# Covering the Greasy Face of a Sugar-Transporter IIA Domain

The target is PTS sugar transporter subunit IIA from Bacteria, part of a system that passes phosphate along as sugar is taken up. The binder is a nanobody, a single antibody domain that reaches its target mainly through three loops.

Every structure and every verdict below is a model's computed opinion of the interface; nothing here was measured at the bench.

Target sequence: CEQGNEEVAFDEDDGIEEILSPIEGLQIELSEVEDEVFASGTIGNGMAIIPSKGEVVSPVNGTITTIFPTKHAIGITSDKGVEILIHVGLNTTMLDGKYYTTHMNAGDKVKKGDRIVSFDKDKIEGEGYSIVTPIILTNTNDL

Starting binder sequence: QVQLQESGGGLVQPGGSLRLSCAASGTISSFNYMGWYRQAPGKERELVASIFNGVLTEYAESVEGRFTISRDNVKNTLYLQMNSLKPEDTAMYYCRDLNTDSWGQGTQVTVSS

Modelled complex:
């Protein structure tokens, strides 16, 4: 959908960075995620989304730092240096890429809204996995 | 590119334990994500366990409750503690840095009575 400019104003002068939601769906608090590592904030603060659509877009202007070979998780570093993890589903690393399709590669430059990964939410759920997707700011927990 | 060296494999009886190590050197990404894979003769390589940022661990159902993955961020060393080993666990075990897509040479684990 290209109607309406949903871009969030991006102010570089004080380090504040506003993030586009990378997945359409219902936003929930991280504390509501049924995975204690995410819910506790141990990896970082953020939110989670219950997806309504099987598409991940870039939440920021920046660079894809990694697309995991298992395709379920994407690391992006914004132009301002904010490190973001998008983890599609819970325990979904074990799918080893099944039902995920990548459209970009690590190292690629991205703008807000660029499509990065698609996933088949119905088939993932059909195999017994949750599609709840934590979105985590990870840069302050790694020394 | 990161360089990986596994050690700790060997021959063990069913029910025994082994601890695998993987020493990492070279370029390290801020998205620290490591995994252990295994490949039995005639089978495809499979992901056994993964760890993200030293804390988020995930396991294949076949090893859950028996294997524990961990990482020493100071030493850049990845571990796999394997307990209650079964003959089905016999395989070549590889560590992988999922950030750089780098593989170790592998270490053989053999579980036989």
């Amino acid at each position: 959908c290209e109607q309406g400019n949903e871009e969030v104003a991006f102010d570089e002068d004080d380090g504040i960075e506003e993030i586009l939601s990378p997945i359409e769906g219902l936003q929930i608090e991280l504390s509501e995620v049924e995975d204690e590592v995410f819910a506790s904030g141990t990896i970082g603060n953020g939110m989670a989304i219950i997806p309504s659509k099987g598409e991940v877009v870039s939440p920021v202007n920046g660079t894809i730092t990694t697309i995991f070979p298992t395709k379920h998780a994407i690391g992006i570093t914004s132009d301002k240096g904010v490190e973001i993890l998008i983890h599609v589903g819970l325990n979904t690393t074990m799918l080893d890429g099944k039902y995920y399709t990548t459209h970009m590669n690590a190292g690629d430059k991205v703008k807000k809204g660029d499509r990065i990964v698609s996933f088949d939410k119905d088939k993932i759920e059909g195999e017994g996995y949750s599609i709840v997707t934590p979105i985590i700011l990870t840069n302050t927990n790694d020394l | 590119q990161v360089q990986l060296q596994e050690s700790g494999g060997g021959l063990v009886q069913p029910g025994g334990s082994l601890r695998l190590s993987c020493a990492a050197s070279g370029t390290i990404s801020s998205f620290n994500y490591m995994g252990w894979y295994r490949q039995a003769p005639g089978k495809e390589r499979e992901l056994v366990a993964s760890i993200f940022n030293g804390v988020l661990t995930e396991y294949a159902e076949s090893v859950e409750g028996r294997f524990t993955i961990s990482r020493d961020n100071v030493k850049n060393t990845l571990y796999l503690q394997m307990n209650s080993l079964k003959p089905e666990d016999t395989a070549m075990y590889y560590c992988r840095d999922l950030n750089t897509d780098s593989w170790g040479q592998g270490t053989q684990v053999t579980v036989s009575s």

Residues are numbered sequentially along each chain.

The site poses a mixed chemical problem. Target Val37, Phe38, Ile43, Phe68 and Leu85 offer a greasy surface, but threonines interrupt it, and the acids Asp35, Glu83 and Asp96 sit around it. A binder must cover the grease and still give the polar groups suitable partners. The starting binder sets Phe31 and Tyr33 of its first loop and Phe52, Val55 and Leu56 of its second against this surface, while its Glu58 hydrogen-bonds at target Thr93.

Each mutant is compared with the template, the best design so far. A mutant predicted to be better becomes the new template; otherwise the template stands.

## The first and third loops near Phe68

Binder Tyr33, in the first loop, lies against target Phe68, His72 and Thr93 and hydrogen-bonds to Thr93. In what direction, if any, would p.Tyr33Leu move predicted binding to the target?

Upward, and by a large predicted margin, so this mutant becomes the template. Leu33 keeps its contact with target Phe68 and Thr93 but gives up His72 and the hydrogen bond. A compact aliphatic side chain probably suits this spot better than a large ring.

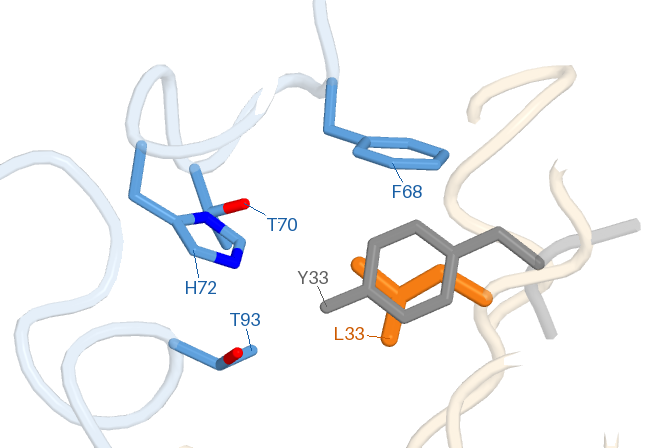
Close-up of p.Tyr33Leu, old side chain gray and new one orange, with target Phe68, Thr70, His72 and Thr93 in blue. Dashes in these pictures mark polar contacts in a single prediction; the discussion ignores those that don't recur across predictions.

In the third loop, binder Asn99 only grazes target Phe68, while Asp101 rests on target Pro69. Could you possibly give me your verdict on p.Asn99Val/p.Asp101Gly: a help, a hindrance, or neither for predicted binding?

A hindrance, and a large one by prediction; the template stays. Val99 now sits firmly on target Phe68, but Gly101 has no side chain to hold Pro69. That loss may outweigh the gain, though the two edits cannot be separated here.

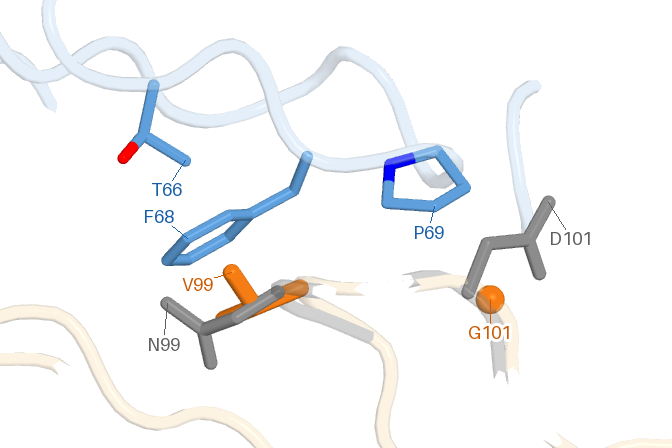
Close-up of p.Asn99Val/p.Asp101Gly with target Thr66, Phe68 and Pro69.

## The first and second loops

Binder Phe31 lies against target Gly75 and Leu85. In the second loop, Leu56 covers target Val37, Phe38 and Ile43, and Glu58 touches Asn91 and Met94 while hydrogen-bonding to Thr93 and to its backbone. Up, down, or flat: predicted binding after p.Phe31Tyr/p.Leu56Phe/p.Glu58Val?

Far down, the model expects, and the template is unchanged. It settles on no reliable pose, so there are no new contacts to read. Valine cannot replace glutamate's hydrogen bonds, which may contribute, but three edits share the blame.

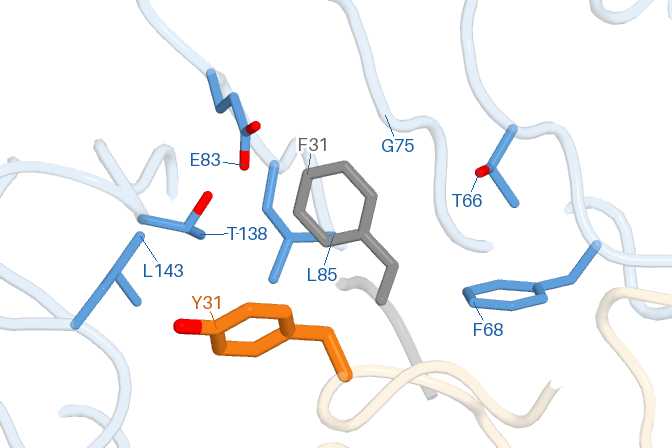
Close-up of p.Phe31Tyr, laid onto the earlier design's pose, with target Thr66, Phe68, Gly75, Glu83, Leu85, Thr138 and Leu143.

Binder Ser50, at the start of the second loop, just brushes target Thr93 and Met94. Would the p.Ser50Leu variant be a stronger or a weaker candidate for binding the target?

Weaker, by a plain predicted margin, so the template holds. Leu50 reaches target Pro69, but the whole binder moves: Leu33 leaves Thr93, and binder Tyr37 loses its hydrogen bond to target Asp96. Some contacts appear in exchange, including a hydrogen bond from Glu58 to His72. The likely problem is bulk where a small residue fitted.

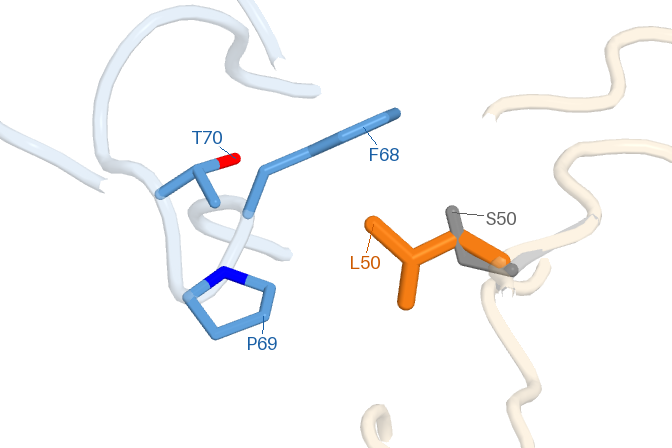
Close-up of p.Ser50Leu, the old binder laid onto the new pose, with target Phe68, Pro69 and Thr70.

Binder Ser30 has no lasting contact with the target, and its neighbor Phe31 lies against target Gly75 and Leu85. Assess whether the p.Ser30Arg/p.Phe31Leu variant is likely to gain or lose affinity for the target.

Likely to gain, with a plain predicted improvement, and this mutant is the new template. Arg30 forms a salt bridge with target Glu83 and hydrogen-bonds to the backbone of Thr138, which Leu31 also touches. Opposite charges attract, so Arg30 is a natural candidate for the credit, but Leu31 arrives with it and may deserve some or all.

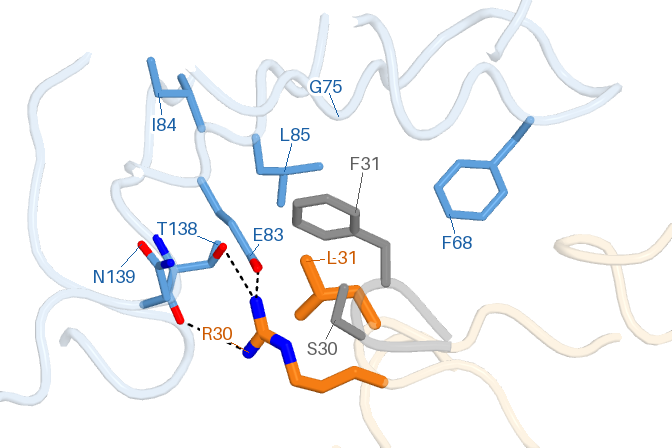
Close-up of p.Ser30Arg/p.Phe31Leu with target Phe68, Gly75, Glu83, Ile84, Leu85, Thr138 and Asn139.

Further along the second loop, binder Asn53 skims target Ile43, while Gly54 and Thr57 make no lasting contact. In what direction, if any, would p.Asn53Leu/p.Gly54Asn/p.Thr57Lys move predicted binding?

Upward again, by a plain margin, and the template moves to this mutant. Leu53 now rests on target Ile43, as binder Phe52 stops doing so. Asn54 and Lys57 still touch nothing steadily. Greasy Leu53 meeting greasy Ile43 is the visible improvement, but the contacts cannot rule out a part for the other two edits.

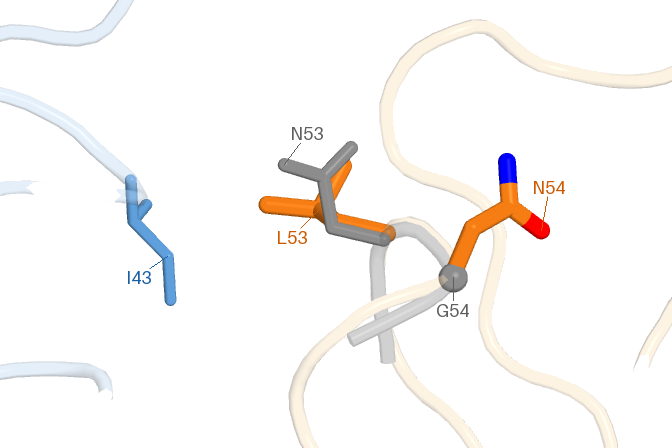
Close-up of p.Asn53Leu/p.Gly54Asn with target Ile43.

## Around Thr93 and Phe68

Binder Glu58 touches target Asn91, Thr93 and Met94, and hydrogen-bonds to Thr93 and to its backbone. Could you possibly give me your verdict on p.Glu58Asp: a help, a hindrance, or neither?

Neither, really: predicted binding is about the same, and the template stays. Asp58 keeps Asn91, Met94 and a hydrogen bond to Thr93, but loses the one to the backbone. The retained acid probably does enough of the same work despite being shorter.

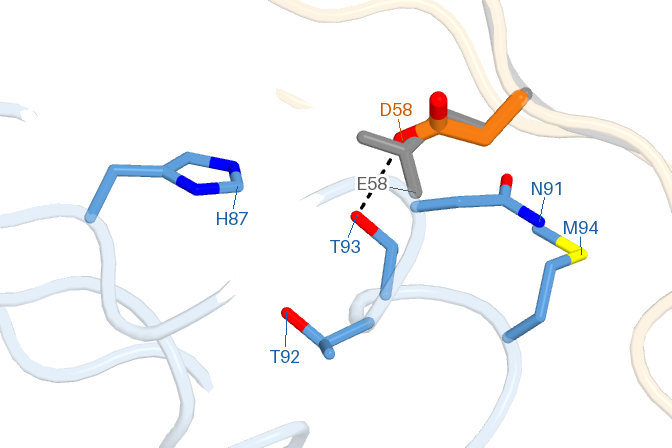
Close-up of p.Glu58Asp with target His87, Asn91, Thr92, Thr93 and Met94.

Binder Leu33 rests on target Phe68 and Thr93. Up, down, or flat: predicted binding after p.Leu33Phe?

Down, by a plain predicted margin; the template remains. Phe33 touches Phe68, Thr93 and also His72, yet binder Asn99 loses its contact with Phe68. More contact is not better here, and the ring is probably too bulky for the spot.

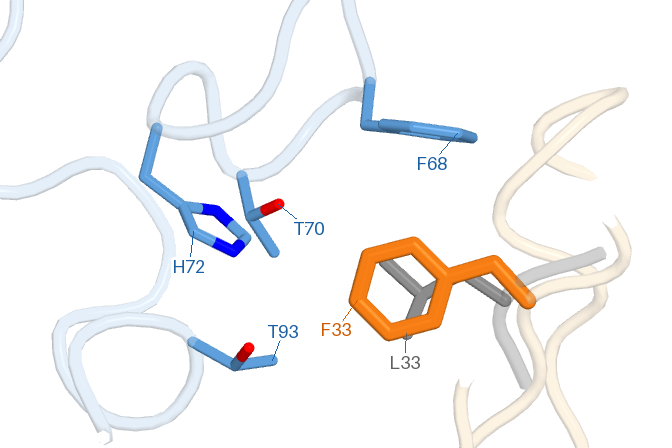
Close-up of p.Leu33Phe with target Phe68, Thr70, His72 and Thr93.

Binder Arg30 pairs its charge with target Glu83, and Val55 in the second loop touches target Val37 and Thr42. Would the p.Arg30His/p.Val55Ile variant be a stronger or a weaker candidate for binding?

Neither; it seems equivalent by prediction, and the template is kept. His30 hydrogen-bonds to Glu83, and Ile55 touches the same two residues as before. Isoleucine is only slightly larger than valine and just as greasy, which fits the lack of change.

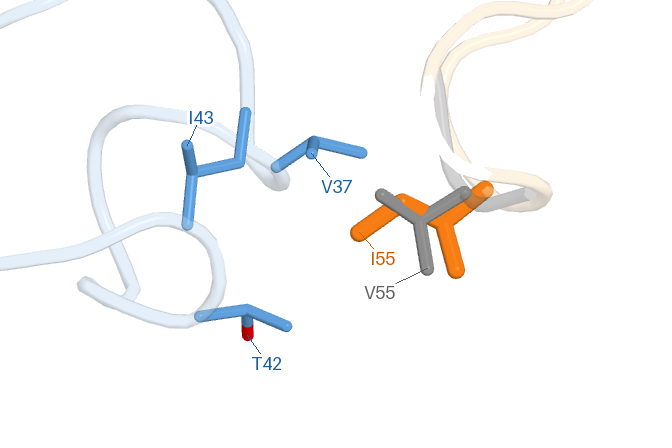
Close-up of p.Val55Ile with target Val37, Thr42 and Ile43.

Binder Leu33 rests on target Phe68 and Thr93, and Leu56 covers Val37 and Phe38. Assess whether the p.Leu33Gln/p.Leu56Val variant is likely to gain or lose affinity.

Likely to lose a great deal, by prediction, so the template stands. The model finds no pose it trusts, and the new contacts stay unknown. Polar glutamine is a poor match for a greasy neighbor such as Phe68, but the smaller Val56 may matter too.

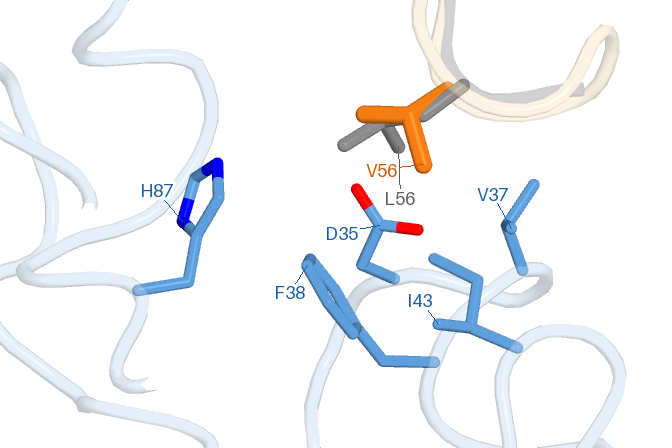
Close-up of p.Leu56Val, laid onto the earlier design's pose, with target Asp35, Val37, Phe38, Ile43 and His87.

Three binder residues change next: Arg30, paired with target Glu83; Leu33, on Phe68 and Thr93; and Glu58, which touches Asn91, Thr93 and Met94 and hydrogen-bonds to Thr93 and its backbone. In what direction, if any, would p.Arg30Leu/p.Leu33Val/p.Glu58Tyr move predicted binding?

Sharply downward, and the template does not change. Again there is no dependable pose. Replacing the acid at 58 with a large ring is one plausible cause, but nothing here isolates it.

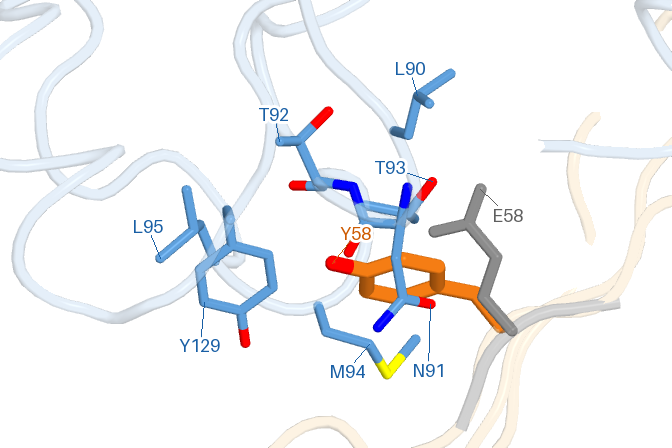
Close-up of p.Glu58Tyr, laid onto the earlier design's pose, with target Leu90, Asn91, Thr92, Thr93, Met94, Leu95 and Tyr129.

## From Ile43 to Glu83

Binder Leu31 lightly touches target Thr66 and Phe68, and Leu53 rests on Ile43. Could you possibly give me your verdict on p.Leu31Gln/p.Leu53Val: a help, a hindrance, or neither?

A hindrance, and a large one in the model's view; the template stays. Gln31 finds no lasting contact and Val53 only grazes Ile43, though binder Leu56 now reaches it. Elsewhere, Arg30 loses Glu83, Arg96 loses Pro69 and Asn99 loses Phe68. Both edits shrink or remove greasy surface, a likely but shared cause.

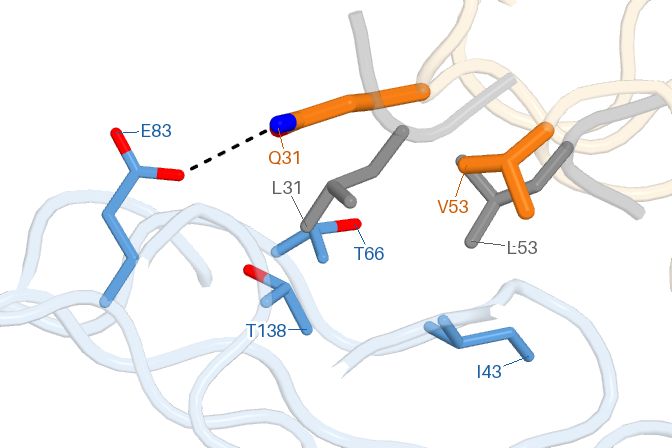
Close-up of p.Leu31Gln/p.Leu53Val with target Ile43, Thr66, Glu83 and Thr138.

Binder Arg30 holds its salt bridge with target Glu83, and Glu58 its contacts with Asn91, Thr93 and Met94 and its hydrogen bonds at Thr93. Up, down, or flat: predicted binding after p.Arg30Ser/p.Glu58Asp?

Flat, as far as the model can tell, and the template is retained. Ser30 touches nothing steadily. Asp58 keeps Asn91, Met94 and a hydrogen bond to Thr93, though it now sits near target Asp35, another negative charge. The salt bridge appears to add little to the prediction.

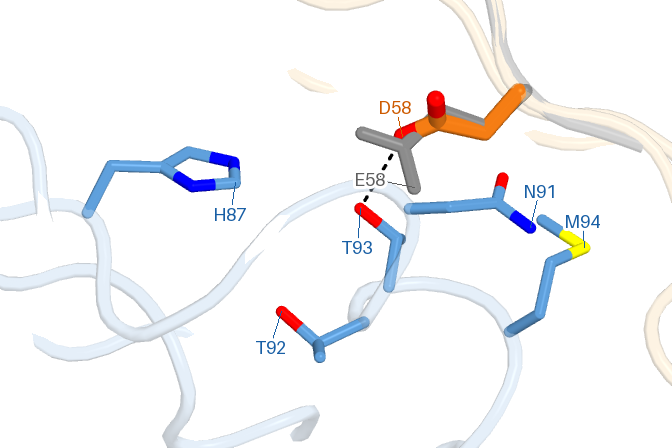
Close-up of p.Glu58Asp with target His87, Asn91, Thr92, Thr93 and Met94.

Binder Phe52, in the second loop, lies against target Phe68 and Leu85, and Asn99 also rests on Phe68. Would the p.Phe52Ile/p.Asn99Val variant be a stronger or a weaker candidate for binding?

Much weaker, it seems from the prediction, and the template survives. No trustworthy pose emerges. Isoleucine is still greasy but lacks the broad aromatic ring, which may be missed between Phe68 and Leu85; Val99 could equally be at fault.

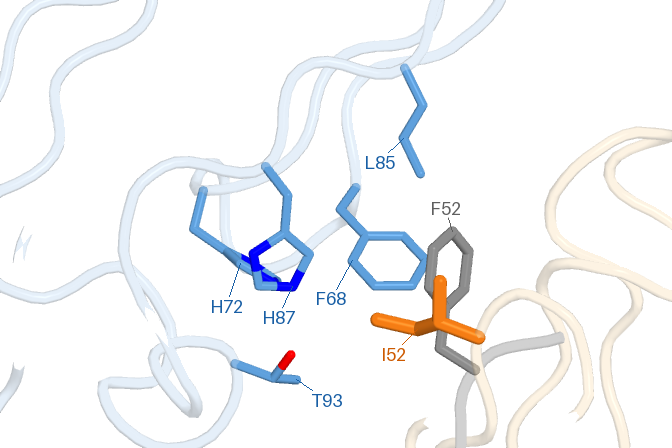
Close-up of p.Phe52Ile with target Phe68, His72, Leu85, His87 and Thr93.

Binder Arg30 is paired with target Glu83, and Asn99 rests on Phe68. Assess whether the p.Arg30Ser/p.Asn99Gly variant is likely to gain or lose affinity.

Likely neither; predicted affinity holds, and so does the template. Ser30 makes no lasting contact, and Gly99 has only a faint one with Phe68. Neither original side chain seems essential to the prediction.

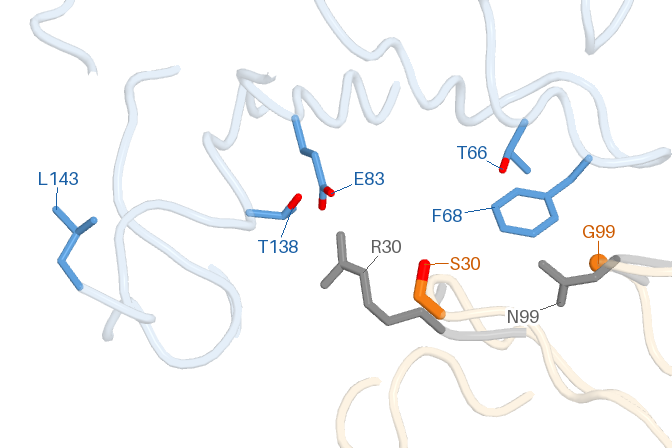
Close-up of p.Arg30Ser/p.Asn99Gly with target Thr66, Phe68, Glu83, Thr138 and Leu143.

## The second loop and its neighbors

Binder Arg30 bridges to target Glu83, and Leu56 covers Val37 and Phe38. In what direction, if any, would p.Arg30Gln/p.Leu56Met move predicted binding?

Downward, by a plain margin, leaving the template in place. Gln30 has no lasting contact. Met56 still covers Val37 and Phe38, but binder Val55 loses Val37. Since serine at 30 is tolerated, suspicion falls on the longer, more flexible methionine, without proof.

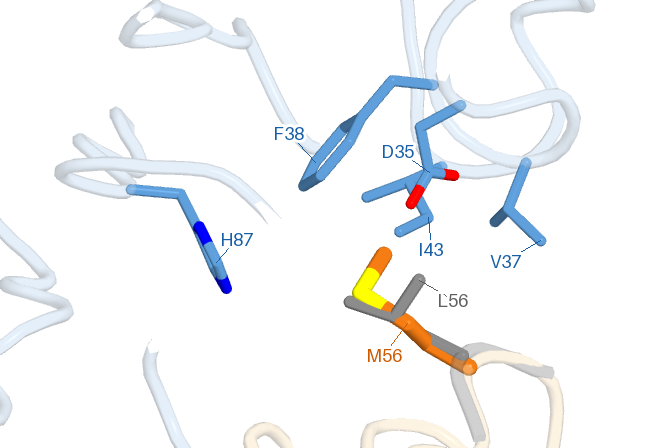
Close-up of p.Leu56Met with target Asp35, Val37, Phe38, Ile43 and His87.

Binder Arg30 bridges to target Glu83, Leu53 rests on Ile43, and Asp101 rests on Pro69. Could you possibly give me your verdict on p.Arg30Lys/p.Leu53Asn/p.Asp101Gly: a help, a hindrance, or neither?

A hindrance, again large by prediction, and the template stays. Lys30 bridges to both Glu83 and Asp142, so charge pairing is not what is missing. Asn53 merely skims Ile43, although binder Phe52 now reaches it, and Gly101 loses Pro69. Polar Asn53 is a poorer match for Ile43, but Gly101 may weigh as much.

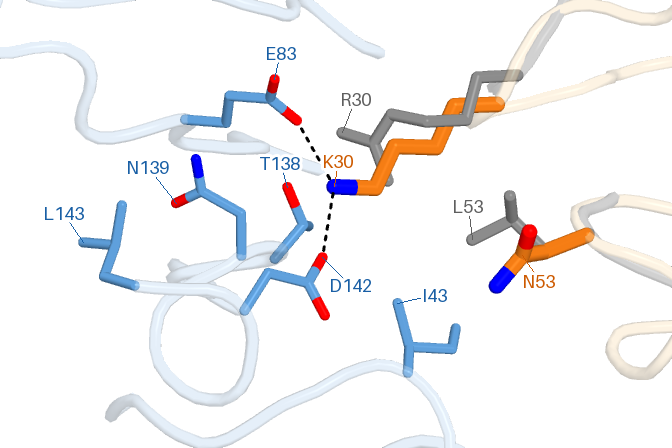
Close-up of p.Arg30Lys/p.Leu53Asn with target Ile43, Glu83, Thr138, Asn139, Asp142 and Leu143.

Binder Ser50 brushes target Thr93 and Met94. Up, down, or flat: predicted binding after p.Ser50His?

Down, and far down, in the model's estimate; the template is not replaced. His50 makes no lasting contact, and the binder settles differently. Leu33 leaves Thr93 and Tyr37 leaves Asp96, while Leu31 and Phe52 pick up contacts around Thr65 and Thr66. A side chain larger than serine probably does not fit here.

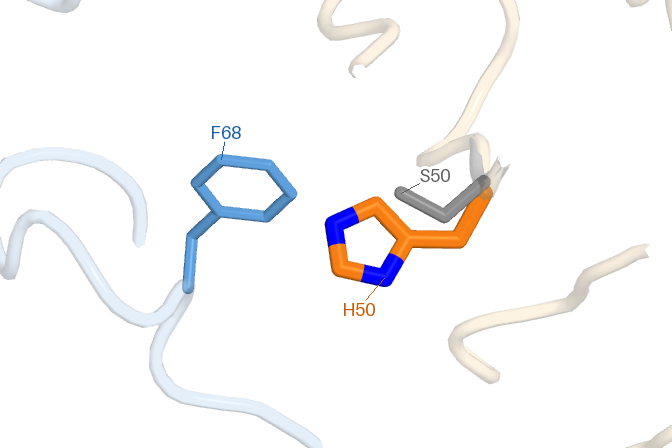
Close-up of p.Ser50His, the old binder laid onto the new pose, with target Phe68.

## What this target wants from a binder

The best design overall is the template set by p.Asn53Leu/p.Gly54Asn/p.Thr57Lys, which also carries p.Ser30Arg, p.Phe31Leu and p.Tyr33Leu. It is predicted to be far better than the start.

Final binder sequence: QVQLQESGGGLVQPGGSLRLSCAASGTISRLNLMGWYRQAPGKERELVASIFLNVLKEYAESVEGRFTISRDNVKNTLYLQMNSLKPEDTAMYYCRDLNTDSWGQGTQVTVSS

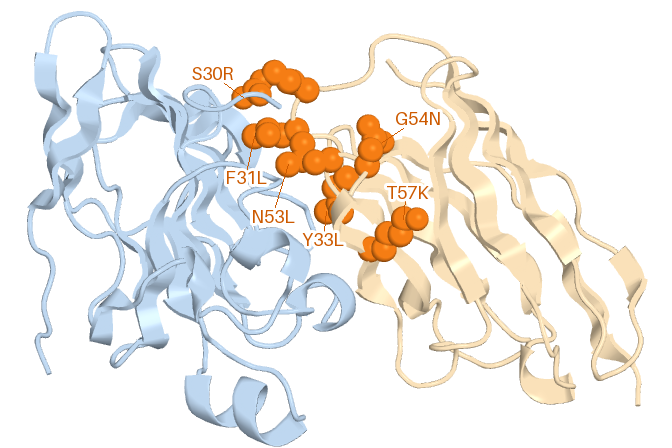
The whole final complex, target pale blue and binder pale orange, with side chains that differ from the start as orange spheres.

The clearest lessons come from edits made alone. At binder position 33, facing target Phe68 and Thr93, the predictions favor leucine over either tyrosine or phenylalanine. At 50 they favor small serine: leucine and histidine both shift the binder and cost predicted binding. At 58, beside Thr93, glutamate and aspartate serve about equally, so an acid that can hydrogen-bond is the safe choice.

Other lessons are less certain because edits came together. Leucine at 53, against Ile43, arrives with a gain, and valine or asparagine there appears only in mutants that fall. Leucine at 56, over Val37 and Phe38, is likewise never bettered by phenylalanine, valine or methionine. Phenylalanine at 52 and aspartate at 101 look worth keeping, and leucine at 31 looks better than glutamine. Valine or isoleucine seems to serve at 55.

Position 30 is forgiving: histidine or serine can replace arginine with little predicted change, so the salt bridge to Glu83 looks optional. Position 99 accepts glycine, while valine appears only in mutants that fall far. Overall, the predictions favor fitted aliphatic side chains over the grease and an acid at Thr93, and they warn against bulk at 50, rings at 33, and judging an edit by how many contacts it adds.